The target is the Rieske (2Fe-2S) protein from Microvenator marinus.

Target sequence: MDVDSEHTFYKVCREEEIQENEGKLVHAGTKKLALFLVEGQYYCIQNFCPHAGGFLALGPVEGFIVRCPRHAWGFDMRSGACKTNPRYEANCYPVKTQDGEIWVGLPNSTDPL

Starting minibinder sequence: GYSRRQANDAKERFMEIVMASPKLKKQFAKVLKKAKSDKEFRRLGRRMLKKNGLSTRYFEVAAEFFSKKDFAESFEYLASQ

All structures and shifts in binding described here are computed predictions, unconfirmed by measurement.

## Design 1

Does changing the binder's arginine 5 to alanine and tyrosine 77 to leucine enhance binding?

Prediction: No, binding is essentially unaltered, so the starting design remains the incumbent, the best so far. In helix 1, Ala5 keeps a backbone hydrogen bond to target Asn91 but loses arginine's other contacts. In helix 5, Leu77 still rests against target Ala52 and His71 but lets go of Arg70. The lost contacts appear dispensable here.

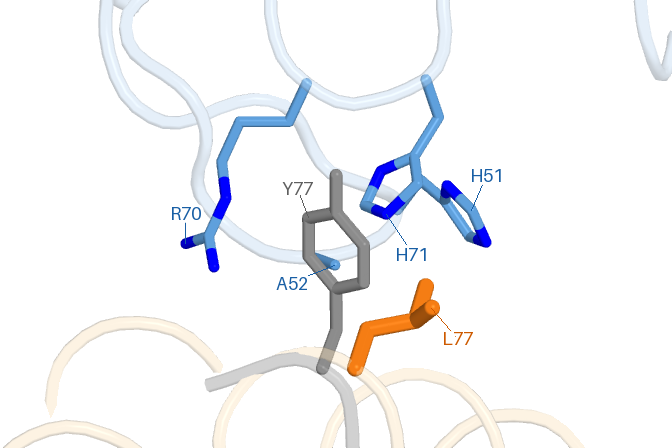
Tyrosine 77 to leucine, with the old side chain gray, the new one orange, and target residues including Ala52, Arg70 and His71 blue. In every panel, a dashed line is a polar contact in that particular model; the text counts only contacts that most of the models share.

## Design 2

Is the variant with asparagine 8 to arginine and arginine 57 to histidine better, worse or tied?

Prediction: Worse. In the incumbent, Asn8 hydrogen-bonds to target Gln46, Asn91 and the Glu89 backbone, while Arg57 in helix 4 forms a salt bridge with target Asp111. The variant cannot be placed reliably on the target, and neither change can be singled out.

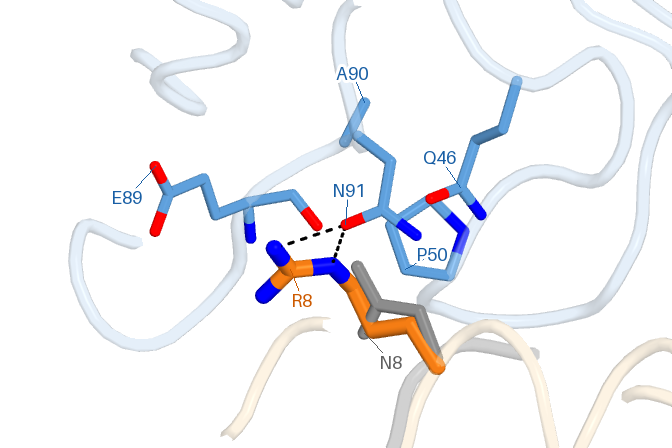
Asparagine 8 to arginine, with target Gln46, Glu89 and Asn91.

## Design 3

Does the binder lose affinity on changing glutamate 12 to leucine and arginine 57 to histidine?

Prediction: Yes, modelled affinity is lost. The incumbent's Glu12 lies against target Phe48, and its Arg57 meets target Asp111 and Leu113. No dependable complex emerges for the variant. His57 is shared with the previous design, but either change could be responsible.

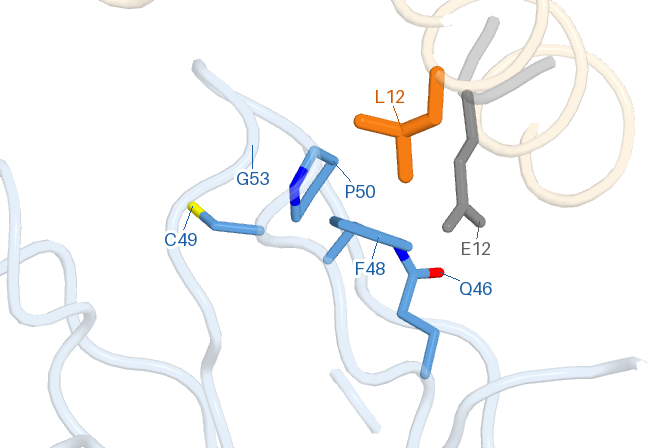
Glutamate 12 to leucine, with target Gln46, Phe48 and Pro50.

## Design 4

Would changing phenylalanine 66 to serine and serine 74 to alanine tighten or loosen the binder's grip?

Prediction: Tighten it, and both changes carry forward. At loop position 66, packing against target Tyr88 gives way to a faint touch on Pro50. Ala74 in helix 5 trades a hydrogen bond to the target's His51 backbone for packing against Ala52, a plausible match of small nonpolar groups. Elsewhere, binder Glu12 gains a salt bridge to target Lys31 and binder Glu73 a hydrogen bond to target His71, though some packing is lost. The credit cannot be divided between the changes.

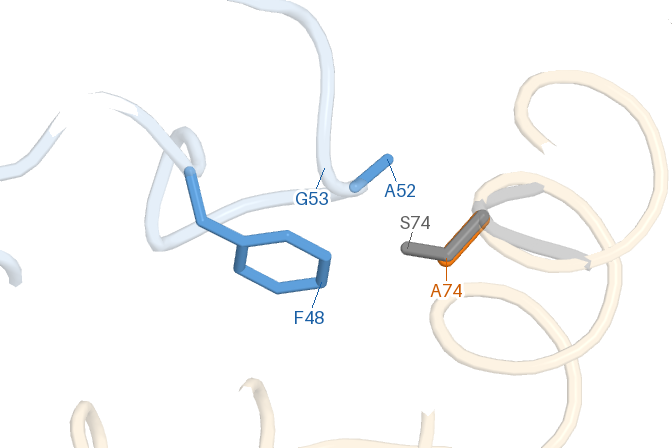
Serine 74 to alanine, with the old binder laid onto the new pose beside target Phe48, Ala52 and Gly53.

## Design 5

How does the variant with glutamine 6 to threonine and aspartate 9 to arginine compare with the incumbent?

Prediction: It falls short in expected affinity. Binder Gln6 only grazes target Pro112 and Leu113, whereas Asp9 pairs with target Lys31 and hydrogen-bonds to Asn91. Arginine may repel that lysine, but there is no trustworthy structure of the variant to check.

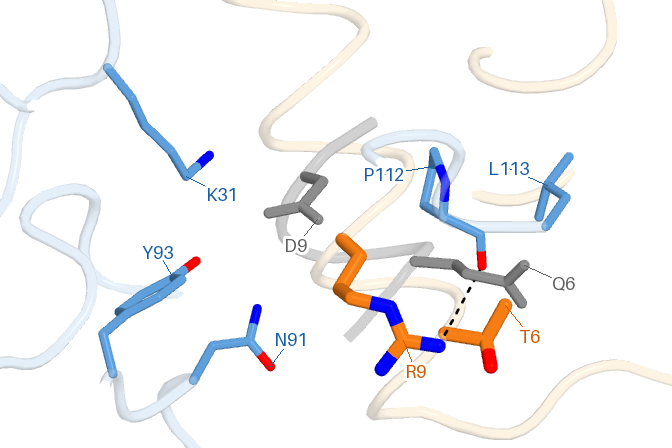
Aspartate 9 to arginine and glutamine 6 to threonine, with target Lys31, Asn91, Pro112 and Leu113.

## Design 6

How does changing tyrosine 2 to histidine and glutamate 73 to aspartate affect the binder's affinity?

Prediction: It probably leaves it unchanged, and the incumbent stays. His2 gives up tyrosine's contact with target Leu113. The shorter Asp73 loses the hydrogen bond to target His71 but keeps its backbone bond to Arg70. Neither lost contact seems essential.

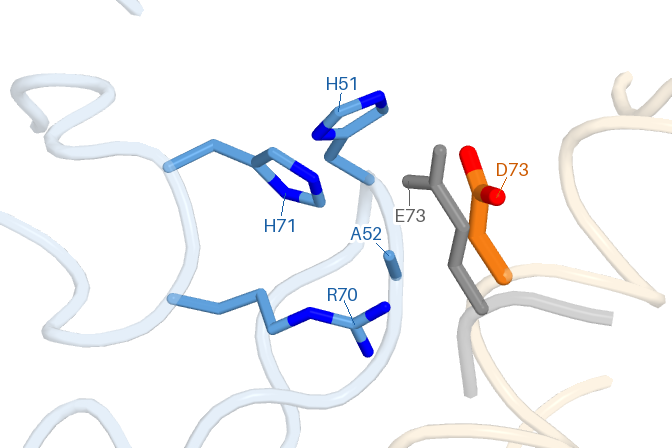
Glutamate 73 to aspartate, with target Arg70 and His71.

## Design 7

Does the variant with aspartate 9 to glutamine and phenylalanine 65 to methionine enhance binding?

Prediction: No, computed binding is about the same. Gln9 loses the salt bridge to target Lys31, keeps the hydrogen bond to Asn91 and adds packing against Asn91 and Pro112. Binder position 65 stays peripheral, while other helix 1 contacts rearrange. Position 9 apparently need not be acidic.

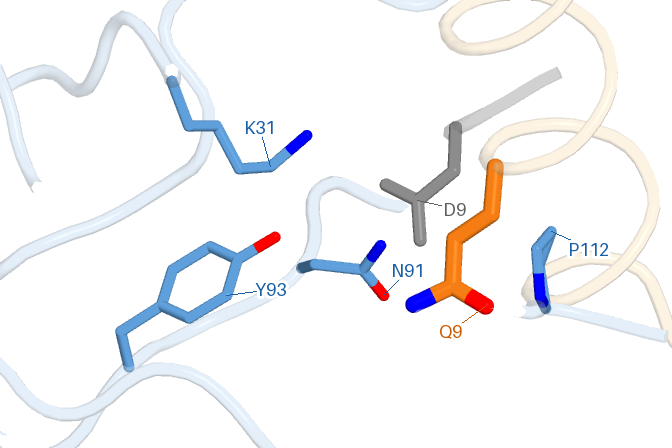
Aspartate 9 to glutamine, with target Lys31, Asn91 and Pro112.

## Design 8

Which tag fits the arginine 4 to lysine variant: better, worse or tie?

Prediction: Tie. Arg4 lies against target Tyr88 and Glu89. Lys4, also long and positive, keeps the Glu89 contact and hydrogen-bonds to the target's Arg87 backbone, while binder Arg5 loses its backbone bond to target Asn91. These shifts may cancel.

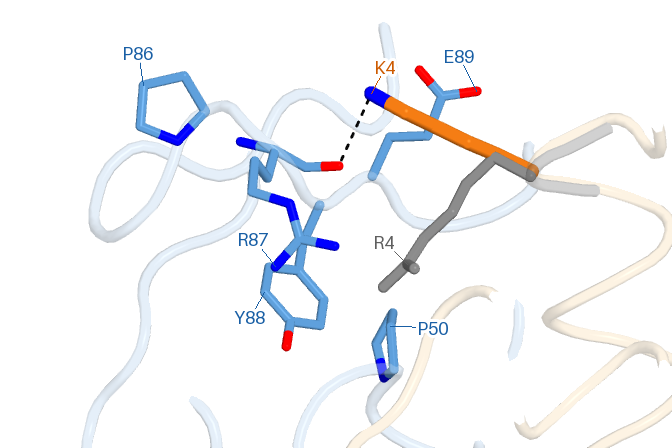
Arginine 4 to lysine, with target Arg87, Tyr88 and Glu89.

## Design 9

Does the variant with arginine 4 to tryptophan and glutamate 12 to leucine lose affinity?

Prediction: Yes, expected affinity drops sharply, and no convincing bound arrangement appears. Leucine cannot reproduce the salt bridge from Glu12 to target Lys31, and tryptophan may be too bulky beside target Tyr88 and Glu89. Either could account for the loss.

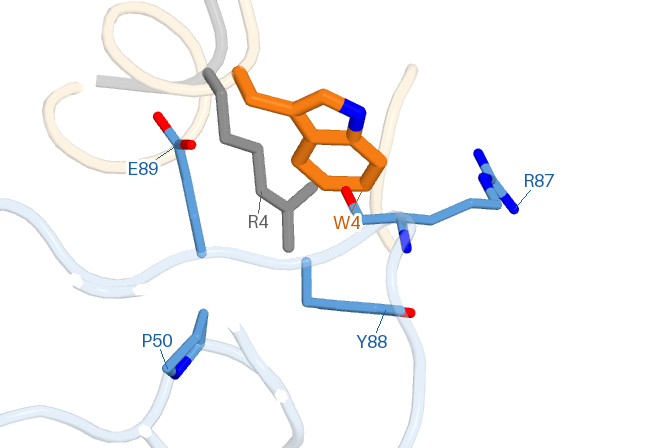
Arginine 4 to tryptophan, with target Arg87, Tyr88 and Glu89.

## Design 10

Would changing arginine 4 to methionine tighten or loosen the binder's grip?

Prediction: Neither, likely. Met4 leaves target Tyr88 but still leans on Glu89, suggesting that a flexible chain serves here even without a positive charge.

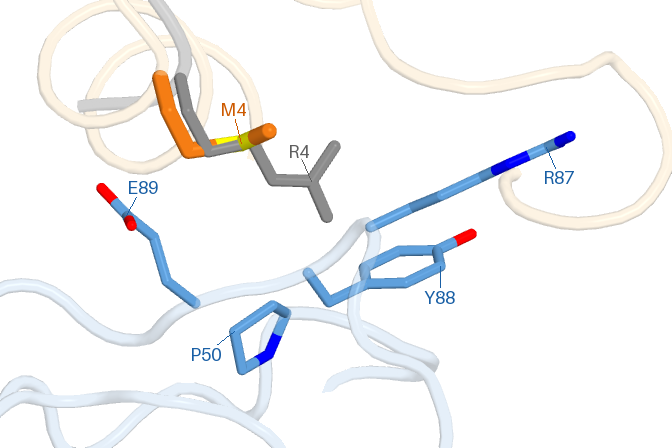
Arginine 4 to methionine, with target Tyr88 and Glu89.

## Design 11

How does the variant with lysine 11 to glutamate and glutamate 12 to glutamine compare with the incumbent?

Prediction: Its modelled affinity falls short. Both original residues touch target Phe48, and binder Lys11 hydrogen-bonds to the backbone of target Pro50 and His51. Glutamate cannot donate those bonds, and glutamine cannot form a salt bridge with target Lys31. Either may matter, though the variant's placement is uncertain.

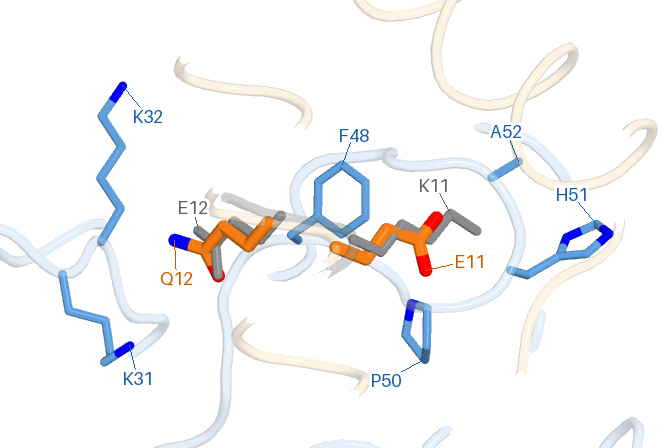
Lysine 11 to glutamate and glutamate 12 to glutamine, with target Lys31, Phe48, Pro50 and His51.

## Design 12

How does changing lysine 11 to phenylalanine affect the binder's affinity?

Prediction: It probably raises it greatly, making this the new incumbent. Phe11 in helix 1 gives up lysine's hydrogen bonds to the target backbone at Pro50 and His51, keeps contact with Phe48 and adds Ala52. An aromatic ring likely suits this nonpolar patch better than a charge, which is costly to remove from water.

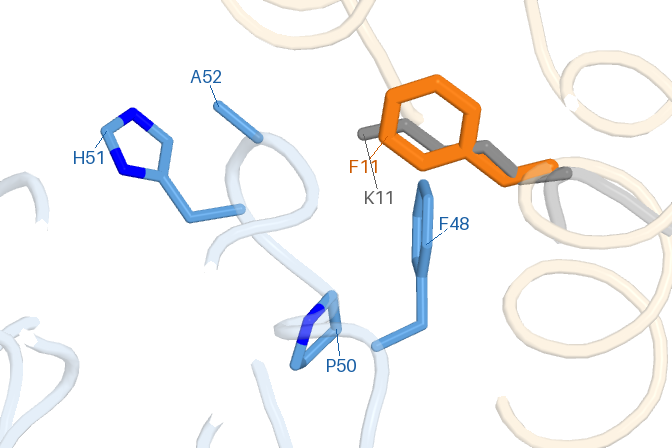
Lysine 11 to phenylalanine, with target Phe48 and Ala52.

## Design 13

Does the variant with arginine 5 to glutamate and glutamate 73 to aspartate enhance binding?

Prediction: No, it reduces computed binding. Glu5 stays against target Asn91 but lacks arginine's hydrogen bond to the Cys92 backbone. Asp73 touches target His71 instead of hydrogen-bonding to it, and binder Gln6 parts from target Asp111. The tolerance of Asp73 in design 6 casts suspicion on Glu5.

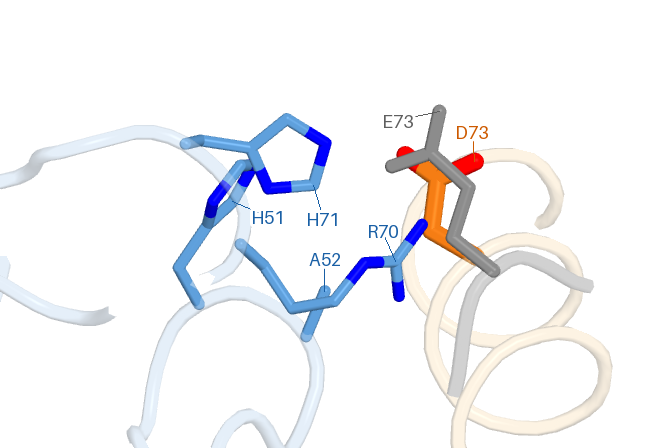
Glutamate 73 to aspartate, with target His51, Arg70 and His71.

## Design 14

Is the variant with arginine 5 to glutamate and phenylalanine 65 to arginine better, worse or tied?

Prediction: Worse. Glu5 again lacks the bond to target Cys92, and here sits near the target's Glu89, which may repel it. Arg65 loses even phenylalanine's light touch on target Tyr88.

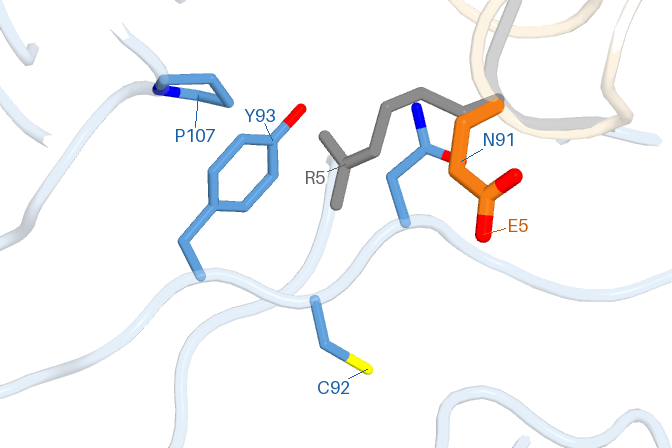
Arginine 5 to glutamate, with target Asn91, Cys92 and Tyr93.

## Design 15

Does the binder lose affinity with arginine 5 to glutamate alone?

Prediction: Yes, modelled affinity is lost. Glu5 gains a backbone hydrogen bond to target Asn91, but the bond to Cys92 goes, as does binder Gln6's contact with target Asp111. Since alanine also dropped the Cys92 bond and was tolerated in design 1, the negative charge is the likelier problem.

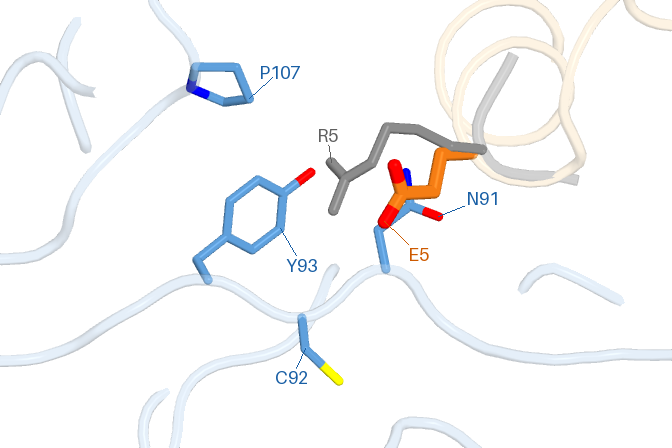
Arginine 5 to glutamate, with target Asn91, Cys92 and Pro107.

## Design 16

Would changing glutamate 12 to methionine tighten or loosen the binder's grip?

Prediction: Loosen it severely, leaving no reliable model of the complex. Methionine could in principle lie against target Phe48 as Glu12 does, but cannot pair with Lys31. Every design replacing Glu12 has fared worse, and this isolated change suggests that its carboxylate matters.

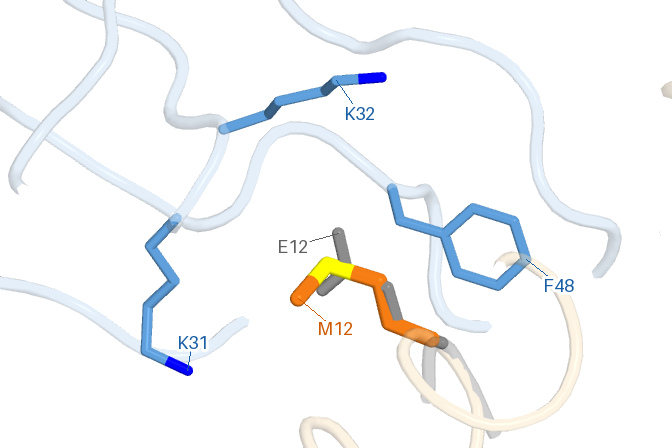
Glutamate 12 to methionine, with target Lys31, Lys32 and Phe48.

## Design 17

How does the variant with asparagine 8 to glutamine and phenylalanine 65 to isoleucine compare with the incumbent?

Prediction: It far outperforms the incumbent in expected affinity and replaces it. Gln8 keeps the hydrogen bond to the target's Glu89 backbone but leaves Gln46 and Asn91 to settle against Pro50 and Tyr88, perhaps through its longer reach. Ile65 in helix 4, like phenylalanine, only skims target Tyr88. Among other shifts, binder Arg5 gains a hydrogen bond to target Asn91, and binder Asp9 loses its bridge to target Lys31. Contacts change more at position 8, but neither change is tested alone.

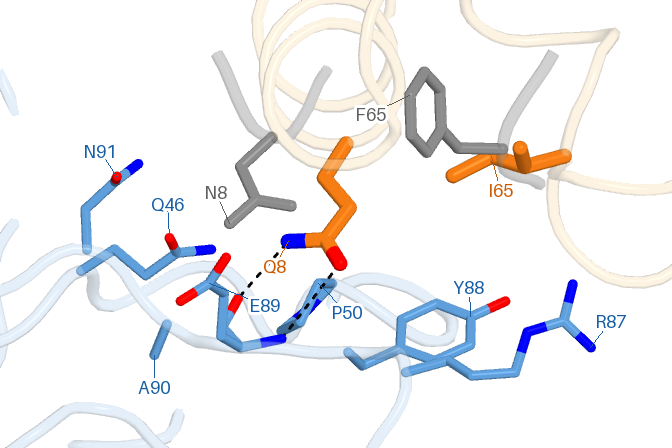
Asparagine 8 to glutamine and phenylalanine 65 to isoleucine, with target Pro50, Tyr88 and Glu89.

## Design 18

How does changing arginine 57 to lysine affect the binder's affinity?

Prediction: It probably leaves it unchanged. Both side chains lie along target Leu113, so their long hydrocarbon stems seem interchangeable.

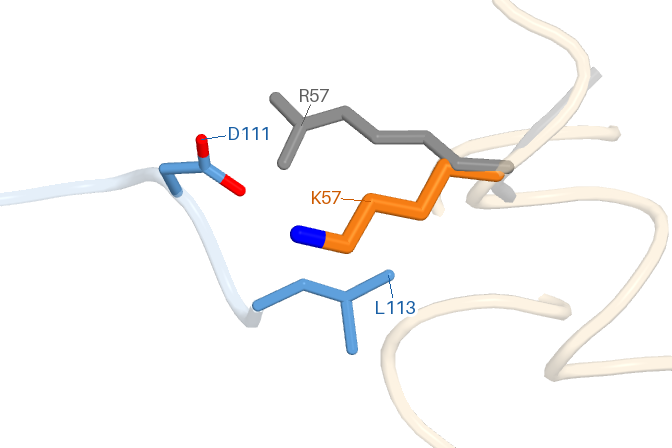
Arginine 57 to lysine, with target Asp111 and Leu113.

## Design 19

Does the tyrosine 58 to isoleucine variant enhance binding?

Prediction: No, it greatly reduces computed binding. Tyr58 in helix 4 hydrogen-bonds to target Asp111 and nestles against Pro112 and Leu113. Ile58 scarcely reaches Leu113, and binder Ala10 loses contact with that residue. Tyrosine's ring and hydroxyl may hold this end of the target in place.

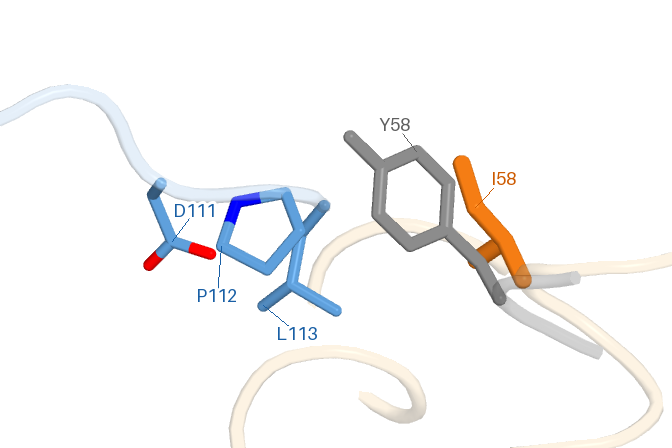
Tyrosine 58 to isoleucine, with target Asp111, Pro112 and Leu113.

## The final design

Design 17 is the best overall, with far better predicted binding than the start. It carries asparagine 8 to glutamine, lysine 11 to phenylalanine, phenylalanine 65 to isoleucine, phenylalanine 66 to serine and serine 74 to alanine.

Final sequence: GYSRRQAQDAFERFMEIVMASPKLKKQFAKVLKKAKSDKEFRRLGRRMLKKNGLSTRYFEVAAEISSKKDFAEAFEYLASQ

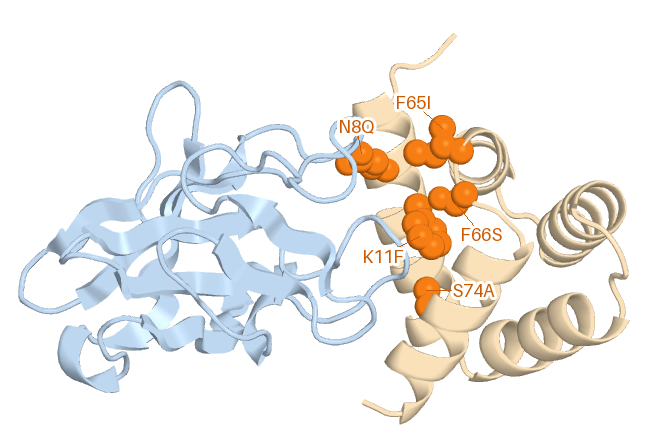
The whole final complex, with the target pale blue, the binder pale orange and side chains that differ from the start as orange spheres.

## What this target wants

The predictions most clearly favor three binder residues: aromatic Phe11 against target Phe48 and Ala52, acidic Glu12 beside target Lys31, and Tyr58, whose ring and hydroxyl meet target Asp111, Pro112 and Leu113. They also favor Gln8 against target Pro50 and Tyr88 and a small Ala74 against target Ala52, though these are tested only together with Ile65 and Ser66, respectively.

Other binder positions look more forgiving: 4 accepts lysine or methionine, 9 glutamine and 57 lysine. The predictions argue against a negative charge at position 5, an uncharged replacement for Glu12 and a smaller aliphatic residue in place of Tyr58. Arginine at 8 or 9, tryptophan at 4, glutamate at 11 and histidine at 57 also look risky, on the weaker evidence of paired changes.